# Design review: a nanobody against the VapC ribonuclease

The target is ribonuclease VapC from Verrucomicrobiota, and the binder is a nanobody. Structures and outcomes here are all computed, not measured in the laboratory. Residues are numbered sequentially along each chain as shown.

Target sequence: MVIDTHVLYWWLDGIPQLSKTARDSIEQASEQGVCLIISAVSLWELAHKEKNGKFSSRQPVADWPKFLRDIPWIKIIDTDADLWLAAAALDWPHRDPADRIIAATALRHGVPVLTKDRVFHESGCPVRAVW

Starting binder sequence: QVQLVESGGGSVQAGGSLRLSCAASGKTYGIHILGWFRQAPGKEREGVAALQTLARKTYYADSVKGRFTVSLDNAKNTVYLQMNSLKPEDTALYYCAASRNPFGRVFSPSEYDYWGQGTQVTVSA

The predicted pose of the binder on its target:
Amino acid sequence: MVIDTHVLYWWLDGIPQLSKTARDSIEQASEQGVCLIISAVSLWELAHKEKNGKFSSRQPVADWPKFLRDIPWIKIIDTDADLWLAAAALDWPHRDPADRIIAATALRHGVPVLTKDRVFHESGCPVRAVW
Amino acid sequence: QVQLVESGGGSVQAGGSLRLSCAASGKTYGIHILGWFRQAPGKEREGVAALQTLARKTYYADSVKGRFTVSLDNAKNTVYLQMNSLKPEDTALYYCAASRNPFGRVFSPSEYDYWGQGTQVTVSA
């Protein structure tokens, strides 16, 4: 499954804001070796917030990719031109480019998005969402 | 709030074995690193072994590699340190520690949020 930016932050920061279903889904991926997908755009969102003083962590976001790549059941998906164009082409009124890239990433891989965000759960969203 | 309680310390002759236990209670979700430290009299506290729970990766100080094994029983929220081929220089107060920082340097005490009270291990010649 693809996780959204908030799920990435909550999971790594160890705060108990994840739903039971979300925690169980991440634990199941770890135990079964099923790939948990992180879009590179989520790293951009957190780094941008960090630069603007709206987010902080114990380690700079710039250090996160090295750590995440060491986890064998984690995959970071880069945002190439085709993915940007796929995100732009989504039949979805929601305008946020990061959310559209996350949705396009999930569609490309045939998996749901793990997210609390209501816009992903509404009937106009082109991807399946879990929470 | 996480509480860590060590047990299993004691006295043993050189070449012997001991298994330390550290039972964790409280808000244990989101603990990403579990570590064992030791402190001999007159010395600095040093890292011995650690487990990064996300990658399930273990780390050992060079002085204990091949002799000590760290493991976790998730059902019991208990981390173990199996210590084999013990030497007099292993004599120390052993501490269990836990960190919510998945990026932490596993042998840096400042990276750990929660500490146990320690359990004494004494190895006689």

## G to R at position 30, Q to N at position 52, F to T at position 103

This mutant changed one residue in each binding loop: G30 in CDR1, Q52 in CDR2 and F103 in CDR3. The complex between the target and this variant was predicted to bind less tightly than the running best, which was still the starting design. Neither binder had a placement on the target that could be trusted, so contacts cannot explain the result. Threonine is smaller than phenylalanine and has no aromatic ring, which may have hurt, but three mutations came together and none can be blamed alone. The starting design was kept.

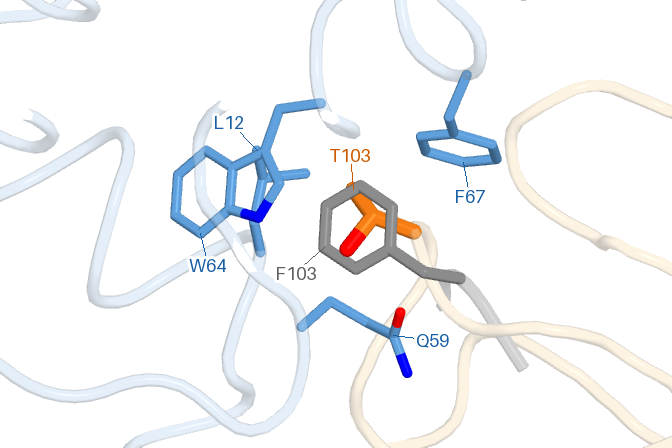
F to T at position 103, with the old side chain in gray, the new one in orange and target residues L12, Q59, W64 and F67 in blue. Here and below, any dashes link polar atoms that lie close in one sampled model; the text goes by what most predictions agree on, which may be fewer bonds.

## S to E at position 99, F to Q at position 103

Both mutations fell in CDR3, E99 near its beginning and Q103 further along. Carrying them, the binder formed a modelled interaction with the target that was weaker than that of the running best. Glutamate added a negative charge, while glutamine replaced an aromatic ring with a polar amide. Losing the ring is a possible cause, though the pair was not separated and again no reliable placement showed what either residue touched. The starting design stayed in front.

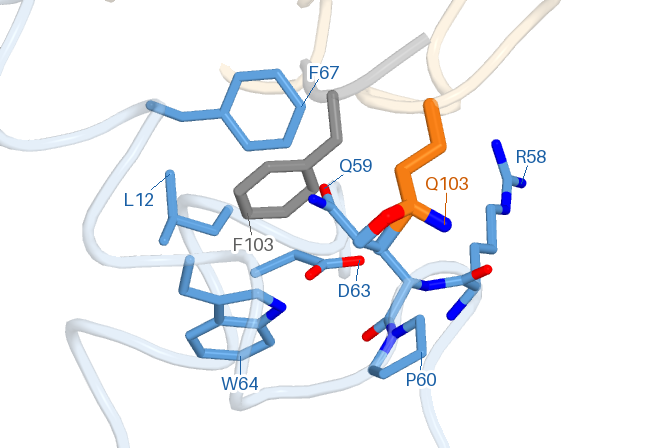
F to Q at position 103, drawn with target residues L12, R58, Q59, P60, D63, W64 and F67.

## Q to V at position 52

Here a single CDR2 residue changed, from a polar amide to a small, greasy side chain. Curator note: with V52 in place, the binder was predicted to bind the target plausibly worse. Since nothing else moved, the drop belongs to this mutation. Its mechanism stays open, because neither version was placed confidently enough to say what position 52 met on the target. Q52 was retained.

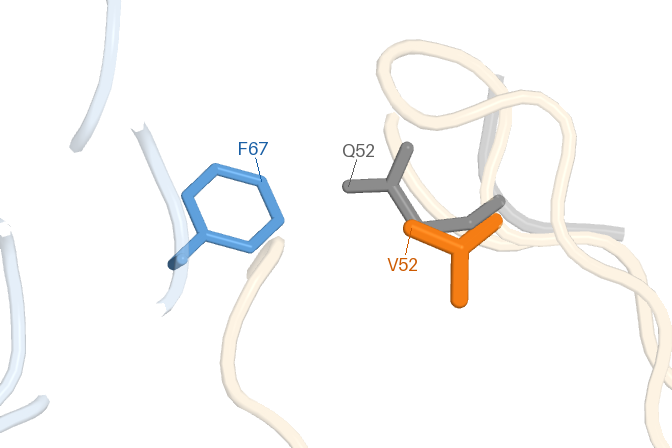
Q to V at position 52, drawn with target residue F67.

## Y to R at position 29, Q to R at position 52, A to G at position 55

This mutant put arginine at position 29 in CDR1 and at position 52 in CDR2, and trimmed A55 in CDR2 to glycine. The complex between the target and the triple variant was expected to bind less tightly than the running best. Arginine at 29 gave up an aromatic ring for a long, positively charged chain, which may suit a greasy contact poorly. That is only an inference: the contacts were unresolved and the three mutations were not tested apart. The starting design carried on.

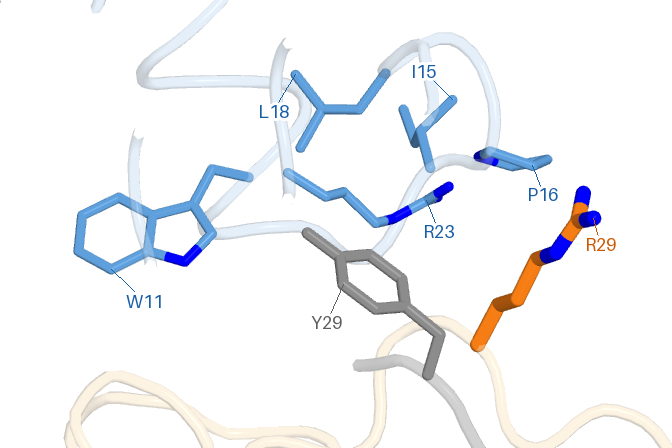
Y to R at position 29, drawn with target residues W11, I15, P16, L18 and R23.

## Y to K at position 29, D to Y at position 113

Lysine replaced the CDR1 tyrosine, and tyrosine replaced an aspartate late in CDR3. Carrying both, the binder formed a predicted interaction with the target that was weaker than that of the running best. One mutation removed an aromatic ring and the other added one, while a negative charge disappeared from CDR3. With no dependable placement before or after, the contacts don't show which change mattered. Neither was carried forward.

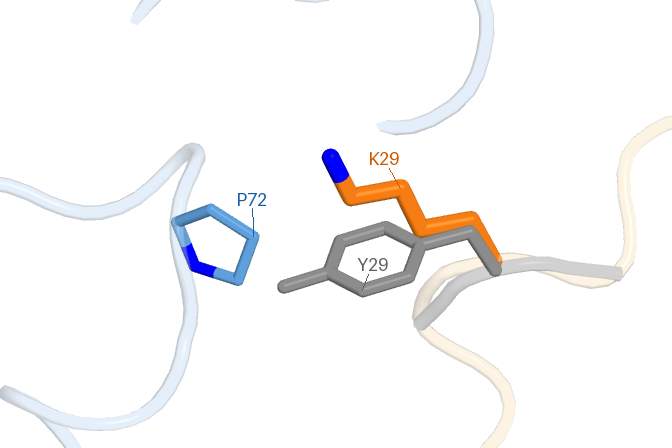
Y to K at position 29, with the old binder laid onto the new pose and target residue P72 drawn.

## Y to F at position 29, L to V at position 54, F to A at position 103

F29 kept the ring of the CDR1 tyrosine and lost only its hydroxyl. V54 shortened a greasy CDR2 side chain, and A103 cut the CDR3 phenylalanine back to a methyl group. Curator note: with these three in place, the binder was predicted to bind the target plausibly worse. The lost bulk at 103 is a reasonable suspect, but the mutations were bundled and the placement was still uncertain. The starting design remained the running best, with Y29 intact.

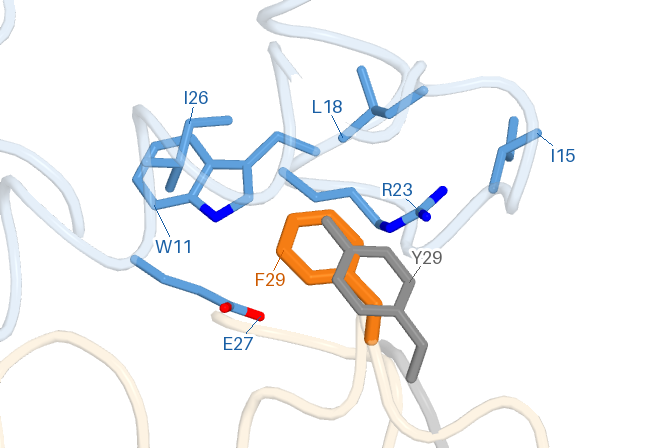
Y to F at position 29, drawn with target residues W11, I15, L18, R23, I26 and E27.

## L to F at position 54, R to Y at position 56, F to N at position 103

This mutant added two aromatic residues to CDR2 and removed one from CDR3. The complex between the target and the variant was predicted to bind less tightly than the running best. Extra rings in CDR2 did not make up for whatever was lost, and polar, compact N103 may have been part of that loss. No trustworthy contacts were available to test the idea. All three mutations were dropped.

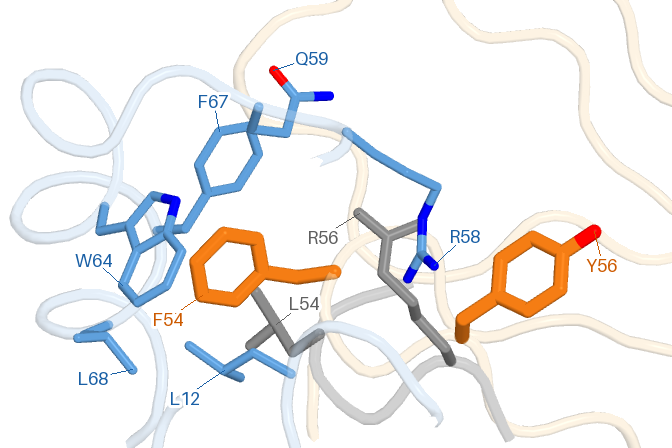
L to F at position 54 and R to Y at position 56, with the old binder laid onto the new pose and target residues L12, R58, Q59, W64, F67 and L68 drawn.

## L to I at position 54, F to V at position 103

I54 was a gentle change in CDR2, since leucine and isoleucine are equally greasy and similar in size. V103 kept CDR3 hydrophobic at that point but lost the ring. Carrying both, the binder formed a modelled interaction with the target that was weaker than that of the running best. The loss of aromatic surface at 103 is the likelier reason, though the pair was not separated and the contacts could not be resolved. The starting design was kept.

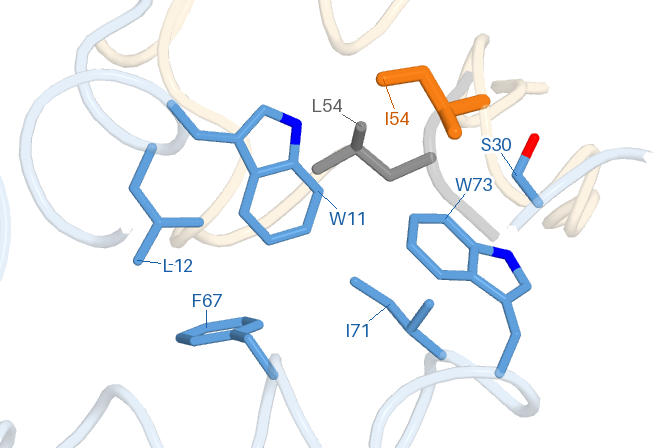
L to I at position 54, drawn with target residues W11, L12, S30, F67, I71 and W73.

## Y to F at position 29, F to W at position 103

F29 again removed the CDR1 hydroxyl, and W103 enlarged the CDR3 aromatic. Curator note: with both in place, the binder was predicted to bind the target plausibly better. It also gained a confident placement, which the starting design had lacked. F29 lay against the target's W11, L18, R23, I26 and E27, while W103 rested on L12, Q59, W64 and F67. Broad aromatic surfaces probably suit these largely greasy patches. The gain belongs to the pair, since F29 had already appeared in a weaker combination. This mutant became the running best.

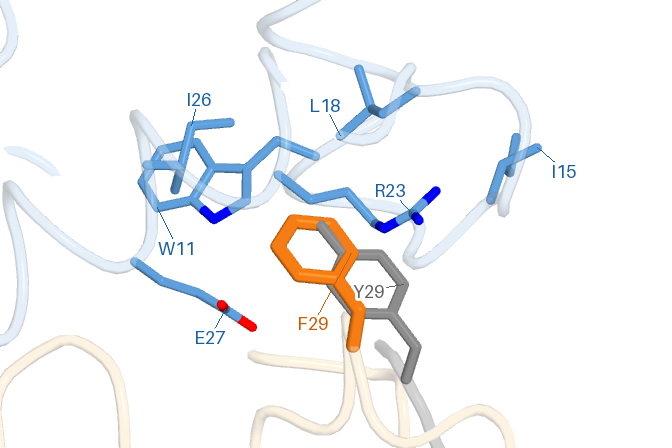
Y to F at position 29, drawn with target residues W11, I15, L18, R23, I26 and E27.

## H to F at position 32

This mutation changed one CDR1 residue, from histidine to phenylalanine. The complex between the target and the variant was predicted to bind far more tightly than the running best. H32 had used its side chain to hydrogen-bond to the backbone of the target's W11; F32 gave that up and lay against W11 and L12 instead. Greasy contact was probably worth more here than the polar bond. Elsewhere, the backbone of the binder's R100 gained a hydrogen bond to the target's R58, while the side chain of R56 lost one to the backbone of S30. F32 was carried forward.

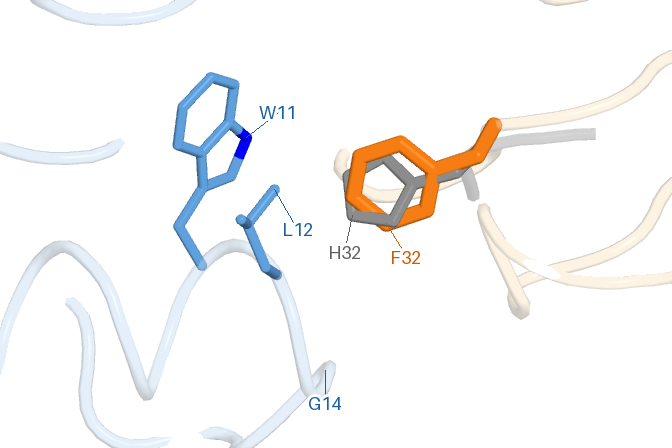
H to F at position 32, drawn with target residues W11, L12 and G14.

## F to I at position 29

Isoleucine replaced the CDR1 phenylalanine, keeping the position hydrophobic but without a ring. Carrying I29, the binder formed a predicted interaction with the target that was far weaker than that of the running best. F29 had covered W11, L18, R23, I26 and E27; with I29, the confident placement vanished altogether. As the only change, it points to a need for the flat, wide aromatic surface, not just for greasiness. F29 was kept.

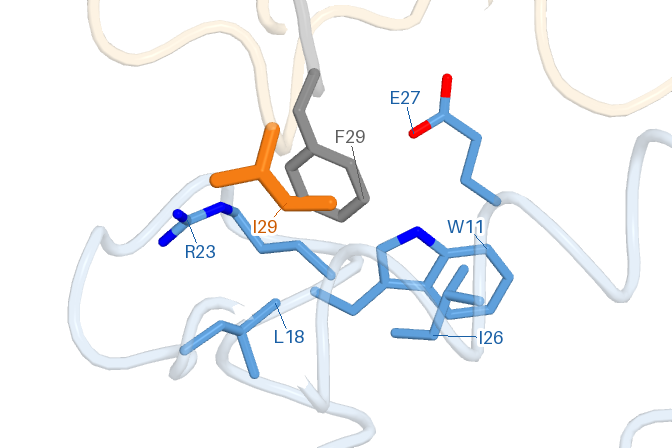
F to I at position 29, drawn with target residues W11, L18, R23, I26 and E27.

## F to L at position 32

Leucine took the place of the other CDR1 phenylalanine. Curator note: with L32 in place, the binder was predicted to bind the target plausibly much worse. F32 had rested on the target's W11 and L12, and the mutant had no reliable placement to compare. Leucine is hydrophobic too, so the missing ring is the likely reason. F32 stayed.

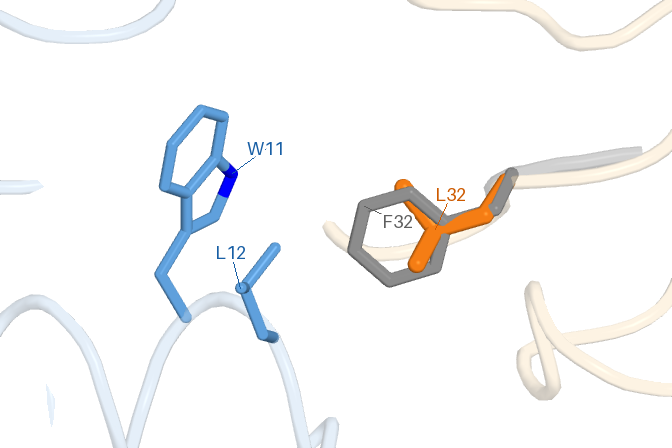
F to L at position 32, drawn with target residues W11 and L12.

## L to I at position 54, A to K at position 55, S to R at position 108

Two neighbouring CDR2 residues and one CDR3 residue changed together. The complex between the target and this variant was predicted to bind more tightly than the running best. I54 kept every contact of L54: W11, F67, I71 and W73, plus a hydrogen bond from its own backbone to W73. A55 had touched only I71, whereas K55 reached F67 and D70 and formed a salt bridge with D70. That opposite-charge pairing is the likeliest source of the gain, though it was not isolated. R108, like S108, made no steady contact. The side chain of R56 regained its bond to the backbone of S30, and the binder's framework residue N74 met E31. All three mutations were carried forward.

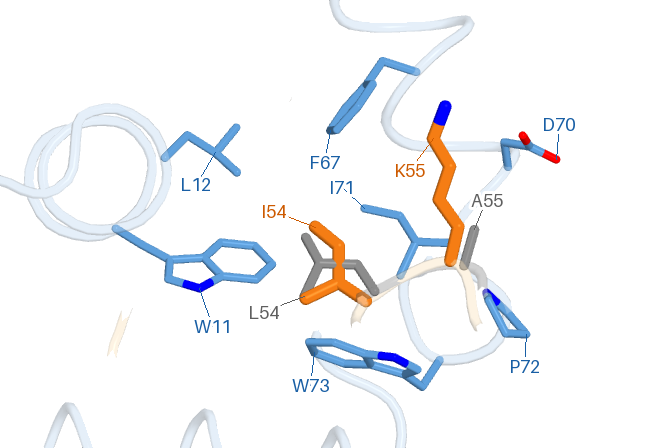
L to I at position 54 and A to K at position 55, drawn with target residues W11, L12, F67, D70, I71, P72 and W73.

## R to I at position 56

This single CDR2 mutation swapped a charged side chain for a greasy one. Carrying I56, the binder formed a modelled interaction with the target that was far weaker than that of the running best. R56 had hydrogen-bonded through its side chain to the backbone of the target's S30; I56 cannot do so and found no steady contact of its own. The neighbouring K57 also lost its salt bridge with D70. Losing these polar links probably explains the fall. R56 was retained.

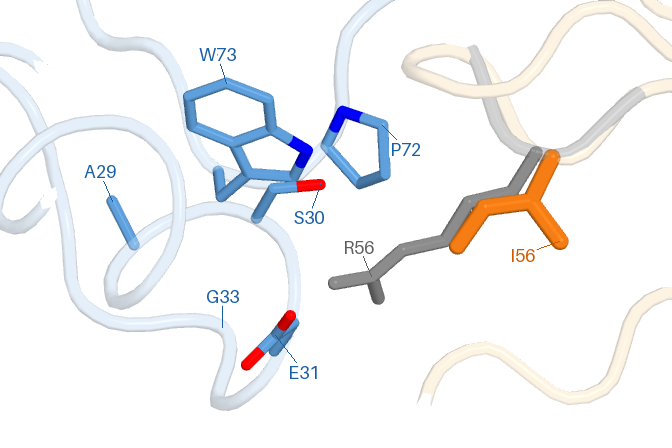
R to I at position 56, drawn with target residues A29, S30, E31, G33, P72 and W73.

## K to L at position 55, R to M at position 56, W to H at position 103

Two CDR2 residues lost their charge, and the CDR3 tryptophan became a smaller, more polar ring. Curator note: with these in place, the binder was predicted to bind the target plausibly much worse. At stake were K55's salt bridge with D70, R56's bond to the backbone of S30, and W103's cover over L12, Q59, W64 and F67. The confident placement was lost. Leucine cannot pair with D70, which may have contributed, but the three effects cannot be separated. The running best was unchanged.

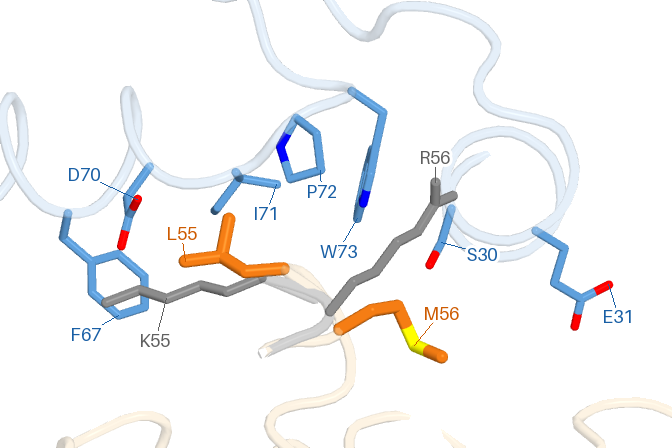
K to L at position 55 and R to M at position 56, with the variant laid onto the earlier design's pose and target residues S30, E31, F67, D70, I71, P72 and W73 drawn.

## R to P at position 56, N to K at position 101

Proline replaced the CDR2 arginine, and lysine replaced an asparagine in CDR3. The complex between the target and the double variant was predicted to bind far less tightly than the running best. R56 had held the backbone of S30, and N101 had rested on the target's R58. No dependable placement survived. Proline's side chain cannot hydrogen-bond as arginine's does, a plausible part of the loss, but the mutations were not tested apart. Both were dropped.

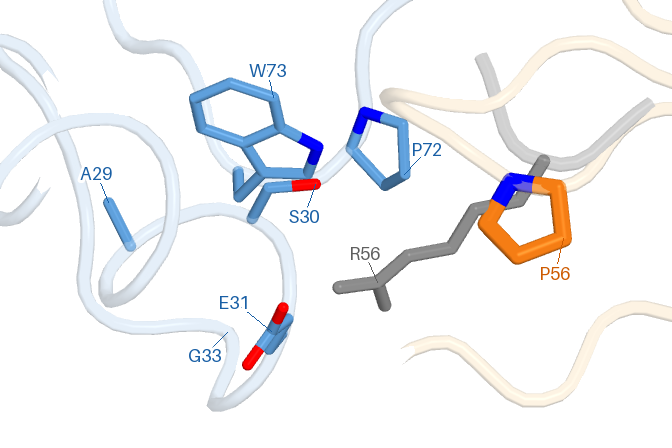
R to P at position 56, with the variant laid onto the earlier design's pose and target residues A29, S30, E31, G33, P72 and W73 drawn.

## Q to H at position 52, R to I at position 56

I56 returned, this time beside a new histidine at position 52, also in CDR2. Carrying both, the binder formed a predicted interaction with the target that was stronger than that of the running best. Q52 had made only marginal contact with F67, while H52 lay firmly against it, perhaps because its ring suits that aromatic neighbour. I56 gave up R56's bond to S30 but now rested on P72. Since I56 alone had been much worse on the same background, H52 made the difference in its presence; H52 without I56 was not tried. Both mutations were carried forward.

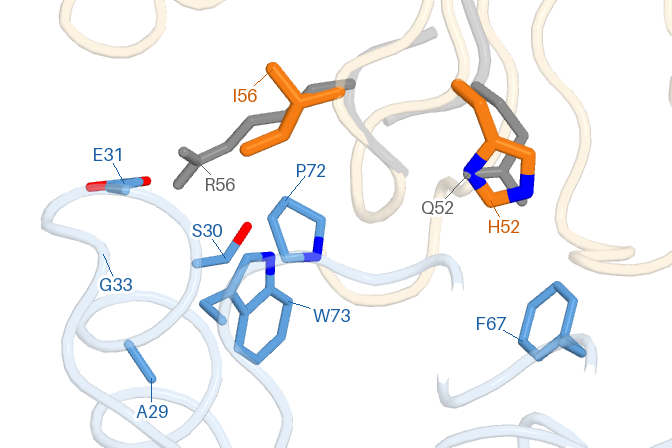
R to I at position 56 and Q to H at position 52, drawn with target residues A29, S30, E31, G33, F67, P72 and W73.

## The best design

The mutant with H52 and I56 finished as the overall best, predicted to bind far more tightly than the starting design, with a confident modelled interface.

Final binder sequence: QVQLVESGGGSVQAGGSLRLSCAASGKTFGIFILGWFRQAPGKEREGVAALHTIKIKTYYADSVKGRFTVSLDNAKNTVYLQMNSLKPEDTALYYCAASRNPWGRVFRPSEYDYWGQGTQVTVSA

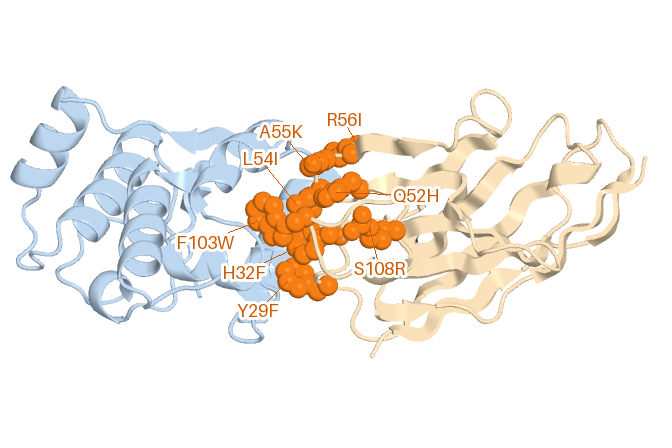
The whole final complex, with the target in pale blue, the binder in pale orange and the side chains that differ from the start as orange spheres.

## What this target wants from a binder

The predictions favor aromatic side chains against the greasy surface around W11, L12, W64 and F67. Phenylalanine at binder positions 29 and 32 has the clearest support: replacing either with an aliphatic residue, as a single change, was predicted to be very costly. At 32, phenylalanine also beat histidine. Tryptophan is favored at 103, where every smaller replacement sat in a weaker variant, although always alongside other mutations.

Around D70, a positive charge is favored. K55 and K57 both form salt bridges with it in the final model, and glycine or leucine at 55 appeared only in losing combinations. Position 54 should stay hydrophobic: isoleucine kept leucine's contacts, but its own effect was never isolated.

Positions 52 and 56 are best chosen together. Arginine at 56 can hold the backbone of S30, while isoleucine was favored only with histidine at 52. Valine at 52 was unfavorable alone, and asparagine and arginine there appeared only in weaker mixtures.

The predictions advise against removing the rings at 29 and 32, shrinking 103, or giving up the charge at 55. The earliest mutants lacked a trustworthy placement, so their lessons deserve the least weight.